# Redesigning a nanobody against an EthD family reductase

The target, an EthD family reductase from Sphingomonadales: MPSPVQPSPALIVTYLTHDGAHFDRAYYDEHHMGLAREVWGAHGLTGTEVFYPTDPAQPYACISVLRFRDEAAMAAALADAGTAKLVADVANFTDIVPLNYTAAS

The starting nanobody, numbered sequentially rather than by an antibody scheme: EVQLVESGGGLVQPGGSLRLSCAASDYSISIYDFGWYRQAPGKGREFVAAINTGGSTDYADSVKGRFTISRDNSKNTVYLQMNSLRAEDTAVYYCAALDVSDWLKMYWGQGTQVTVSS

The predicted pose of the binder on its target:
């Protein structure tokens, strides 16, 4: 039976921890995610979710999911001049190099 | 992987000028958006200027009218012309590249120091 819901693209951003890593959750929640909604809200950003580990033995400091209306909207968002500023802001809350990937459901 | 090397920093008096260069090791910079960012001691890294693959530019309000970003694809180099320098422009300046077709990673240079001191 075909699904009545069309999948939407998502950008998945992962921050894999390492010995000595830092991750400023307050900065991330307030400033970085605020900047993401400001820059990408005009490009069909439909949702954001931020996940922090509940167990300190888990390997990720943070995983974020950013959903877009469609692939054209996500492409436009990634091409926006503000995207470079958003990526550059990573240096202000963590020394972790994020692993980002696109997905479709 | 693009490798970026900044040069042109130094000590300059207020009101002076410097031109920063960012030389890329990639054979073509035409697929990257570029920016200059700066970090003063005890401060976060902040946006200065950007230039996209089509040549459109953007500037932080604090440098608008004084700084000019440009690119020369034939020399595989990005420039920041800094005029009318002020003490508050003192910082390490970083060149950054973002591949717009695969934005998964921003590539940074090692930085060049600019010091504006009377």

Every structure and every gain or loss in binding here is a computational prediction, with no measurement to confirm it.

## L104->K

Would L104->K, in the binder's CDR3, beat the starting design? Probably not: it is predicted to fall short. Leucine rests against the target's strand residue N100, while the lysine design has no reliable pose. A charge may be unwelcome here.

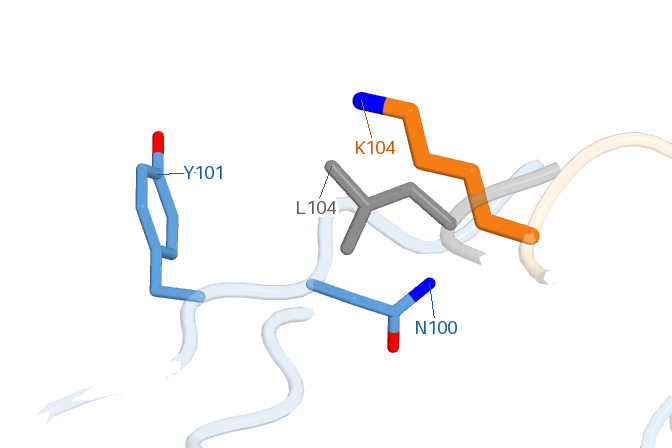
L104->K beside target N100 and Y101, with the old side chain gray, the new one orange and the target's residues blue. Here and below, any dashes link polar atoms that lie close in one sampled model; the discussion ignores those that don't recur across predictions.

## A50->N

What does A50->N in CDR2 do to affinity? It raises it, the prediction says. Alanine makes no steady contact, and asparagine only brushes the target's helix residue A84, too little to explain the gain. CDR3 also sits differently, with the binder's L104 now against target T83 and V87. This design becomes the baseline.

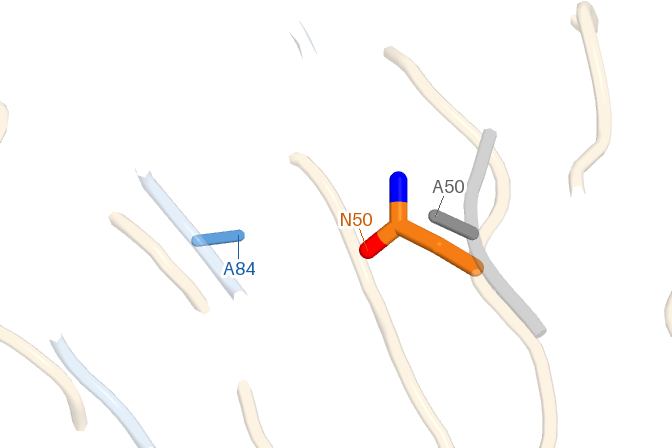
A50->N with target A84.

## W103->V

Is W103->V in CDR3 worth pursuing? Not for binding, which is predicted to stay about the same. Tryptophan has no steady partner in this baseline. Valine reaches the target's L78, but the binder's M106 loses target V87, and the changes may cancel. W103 stays.

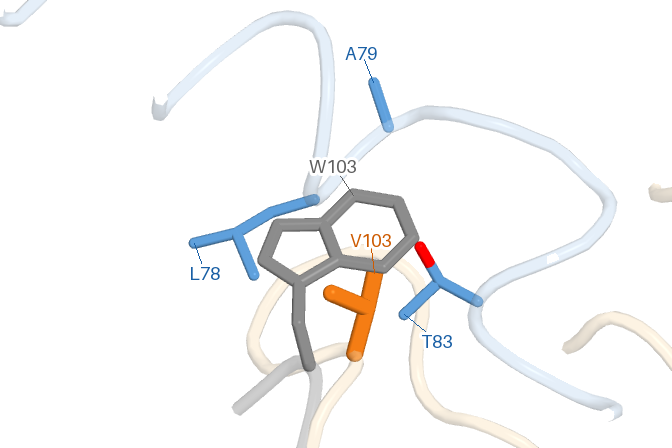
W103->V with target L78, A79 and T83.

## L104->R

Does L104->R at least match the baseline? No, it is expected to bind worse. Leucine lies against the target's T83 and V87, whereas arginine merely skims V97, P98 and N100. The binder's W103 picks up T83, apparently without making up the loss. As with lysine, a charged side chain seems a poor fit for this largely nonpolar patch.

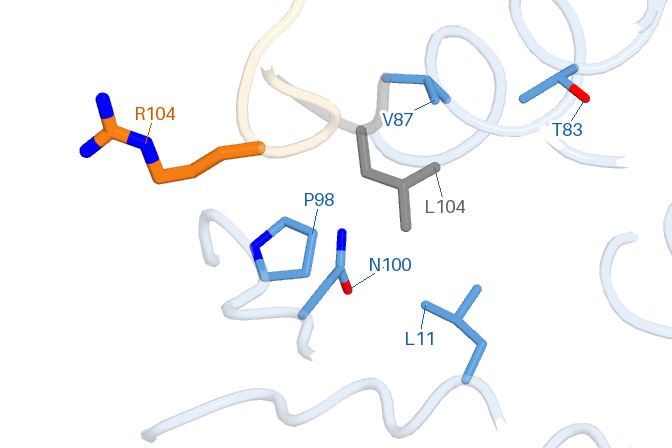
L104->R among target L11, T83, V87, P98 and N100.

## N50->L, D58->T, L98->V and K105->D

Would a design with N50->L and D58->T in CDR2, plus L98->V and K105->D in CDR3, outdo the baseline? Probably not: it is predicted to fall far short, and it cannot be placed with confidence. In the baseline, D58 forms a salt bridge with target K85, L98 leans on target A84, and N50 and K105 graze target A84 and V97, respectively. Losing the salt bridge is a plausible cause, but no replacement is isolated.

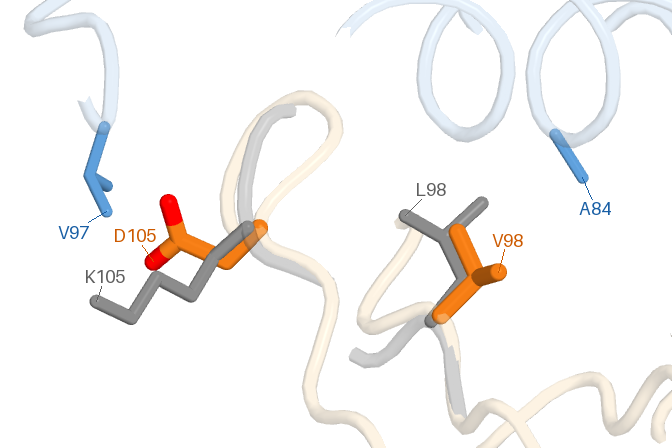
L98->V and K105->D overlaid on the earlier pose, with target A84 and V97.

## D58->V, L98->A and L104->R

How do D58->V, L98->A and L104->R together affect affinity? They lower it sharply in the prediction, leaving no trustworthy pose. Valine cannot pair with the charge of target K85, alanine has less reach toward target A84, and arginine displaces the leucine that meets target T83 and V87. L104->R is unfavorable alone, and the other replacements probably add to the damage.

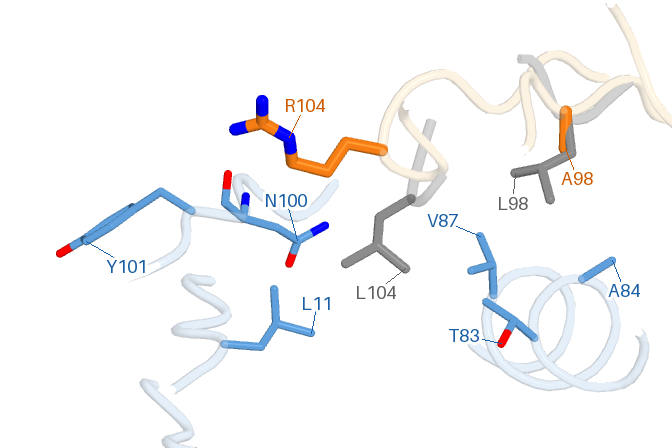
L104->R and L98->A overlaid on the earlier pose, with target L11, T83, A84, V87 and N100.

## W103->H and K105->I

Are W103->H and K105->I worth taking further? Yes, the pair is predicted to bind better and joins the baseline. Where tryptophan has no steady contact, H103 hydrogen-bonds through its backbone to target N100. I105 gives up lysine's faint touch on target V97 and finds no regular partner. Since the new bond uses the main chain, the gain may reflect how the loop sits, and neither replacement can claim it alone.

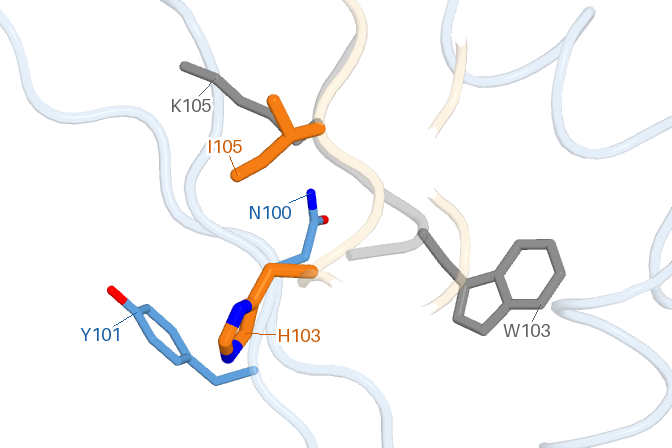
W103->H and K105->I, with the old binder overlaid on the new pose, near target N100 and Y101.

## N50->A and H103->N

Does a design with N50->A and H103->N keep up with the baseline? No, its predicted binding is weaker. N103 keeps the backbone bond to target N100, adds hydrogen bonds to the main chain of P98 and N100, and touches L99. The binder's N52 also gains target A79 and A81.

Against that, position 50 loses its light contact with target A84, and the binder's L104 loses target T83. Undoing the helpful A50->N may be part of the cost. Extra hydrogen bonds do not guarantee a better design.

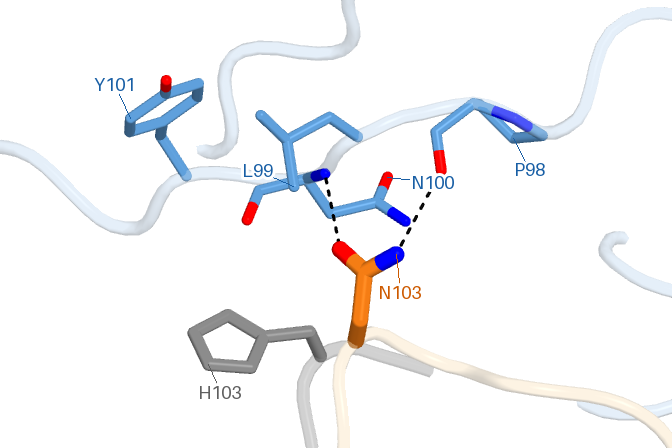
H103->N with target P98, L99, N100 and Y101.

## N50->D and L104->Y

Would N50->D with L104->Y beat the baseline? Probably not: the two are predicted to be about even. D50 trades light contacts with target A81 and A84 for a salt bridge to K85. Y104 keeps leucine's contacts with target L78 and T83 and hydrogen-bonds to the L78 backbone, but lets go of V87. The binder's L98 also loses target T83. Polar gains may offset lost packing, and the baseline stands.

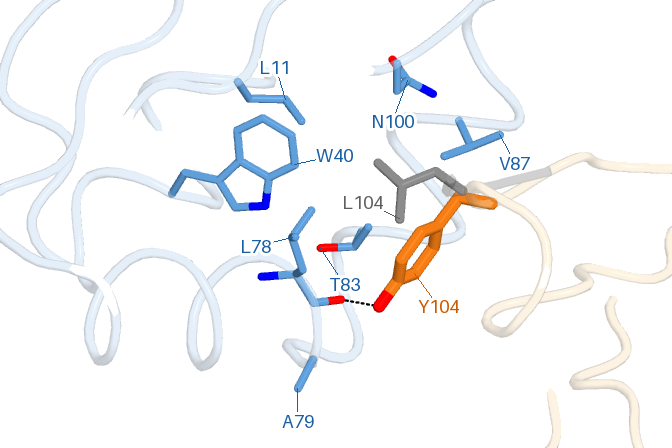
L104->Y among target L11, L78, T83, V87 and N100.

## N50->I, H103->D and L104->H

What happens to affinity with N50->I, H103->D and L104->H? The computed affinity drops a long way. I50 settles against target A81 and K85, but D103 lacks the backbone bond to target N100. H104 hydrogen-bonds to the target's L78 backbone while giving up leucine's packing against L78, T83 and V87. Tyrosine makes that bond too but retains some packing, which suggests the bond is no substitute.

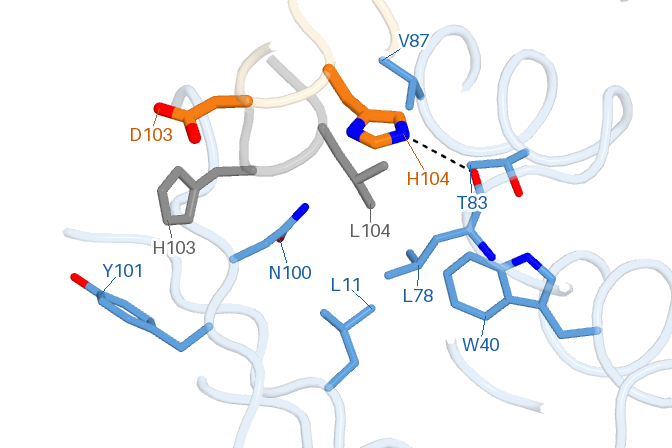
L104->H and H103->D near target L11, L78, T83, V87 and N100.

## N50->D and L104->E

Is N50->D with L104->E worth pursuing? No, it is predicted to bind far worse, and no dependable pose emerges. The same D50 is tolerated alongside Y104, so suspicion falls on glutamate. It would bring a charge to where leucine meets target L78, T83 and V87, none of which can neutralize it.

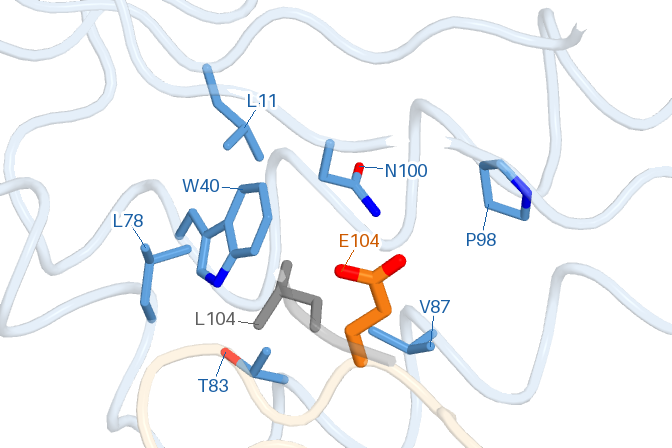
L104->E overlaid on the earlier pose, among target L11, L78, T83, V87 and N100.

## D33->T

Does D33->T in CDR1 hold its own against the baseline? Yes, it roughly matches it in predicted binding. Aspartate has no steady contact, threonine just reaches target A84, and the binder's L104 slips off target T83. With no clear benefit, the baseline keeps D33.

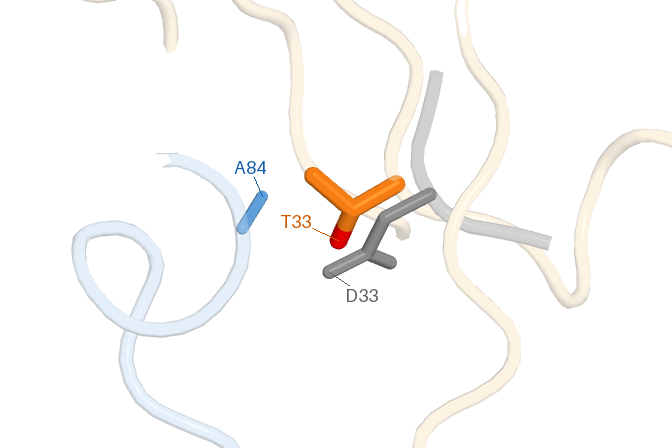
D33->T with target A84.

## S101->I, D102->N and M106->A

Would S101->I, D102->N and M106->A, all in CDR3, improve on the baseline? Most likely yes, according to the prediction, and they are carried forward. Positions 101 and 102 make no steady contact before or after. Methionine presses against target A84, V87 and A88, while alanine only brushes V87 and A88.

Around them, the binder's L98 gains target A88 and its V100 gains T83 and A84. Its L98 and L104 lose T83, and its Y37 loses a hydrogen bond to the A84 backbone. A smaller residue at 106 may let the loop resettle on the helix, though the other replacements could matter as much.

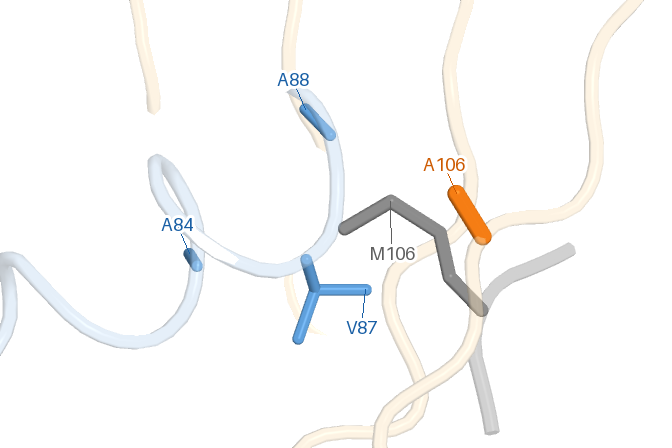
M106->A with target A84, V87 and A88.

## D33->N, D58->H and I105->D

What do D33->N, D58->H and I105->D do to affinity? They are predicted to lower it greatly, and the pose becomes uncertain. In this baseline, D33 grazes target A84, D58 pairs with target K85, and I105 now rests on target P98. Histidine removes the acid from the salt bridge, and aspartate puts a charge beside the proline's nonpolar ring. Either could be costly.

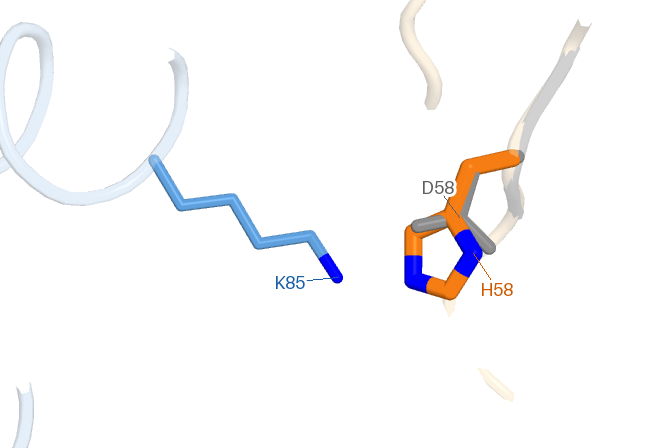
D58->H overlaid on the earlier pose, with target K85.

## S28->T, Y32->F, D33->T and G54->E

Are S28->T, Y32->F and D33->T in CDR1, with G54->E in CDR2, worth pursuing? Yes, the design is expected to bind better and becomes the baseline. Position 33 lightly touches target A84 with either side chain, and the others have no steady contact before or after. D33->T alone makes little difference on an earlier baseline, and the contacts do not explain this gain.

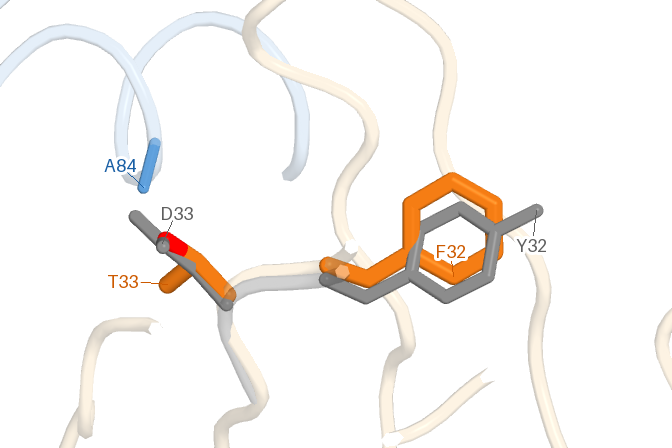
D33->T and Y32->F with target A84.

## L98->F, L104->H, I105->W and A106->M

Does a design with L98->F, L104->H, I105->W and A106->M reach the baseline's level? No, it is predicted to fall far below, with no convincing pose. In the baseline, L98 meets target A84 and A88, L104 nestles among target L11, L78, V87 and N100, I105 covers target P98, and A106 meets target V87. Larger side chains may crowd this fit, and histidine makes 104 more polar, but their effects cannot be separated.

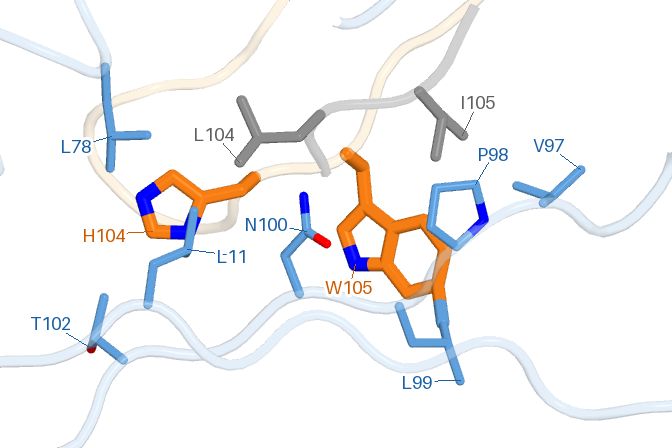
L104->H and I105->W near target L11, L78, V97, P98 and N100.

## What this target wants from a binder

The best design overall carries S28->T, Y32->F, D33->T, A50->N, G54->E, S101->I, D102->N, W103->H, K105->I and M106->A. It is predicted to bind far better than the start, with a confidently modelled interface.

Its sequence: EVQLVESGGGLVQPGGSLRLSCAASDYTISIFTFGWYRQAPGKGREFVANINTEGSTDYADSVKGRFTISRDNSKNTVYLQMNSLRAEDTAVYYCAALDVINHLIAYWGQGTQVTVSS

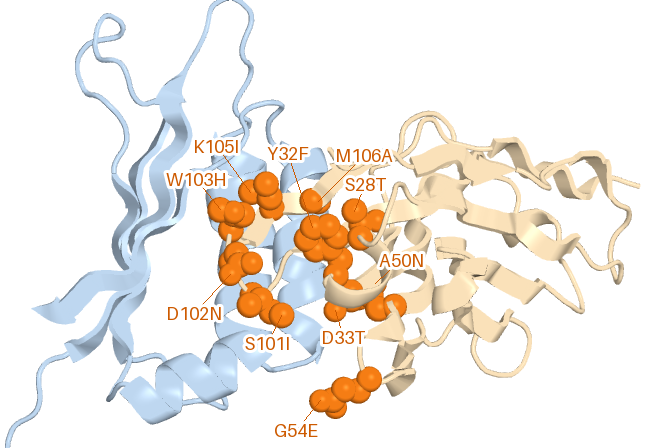
The final complex, with the target pale blue, the binder pale orange and side chains that differ from the start as orange spheres.

The predictions favor nonpolar cover for the target's helical surface from T83 to A91. The binder's L98, V100 and A106 supply it from CDR3, helped by the framework aromatics Y37, F47 and W108. Beside them, leucine at 104 fits among target L11, L78, V87 and N100, and isoleucine at 105 lies on target P98.

The favored polar anchors are the binder's D58, paired with target K85, and backbone hydrogen bonds from its R45 to target N92 and its H103 to target N100. Asparagine is preferred to alanine at binder position 50, for reasons the contacts leave unclear.

Above all, the predictions argue against a charge at binder position 104. They also discourage removing the acid at 58, replacing L98, putting aspartate at 103 or 105, and enlarging several CDR3 side chains at once, although those warnings come only from combined replacements.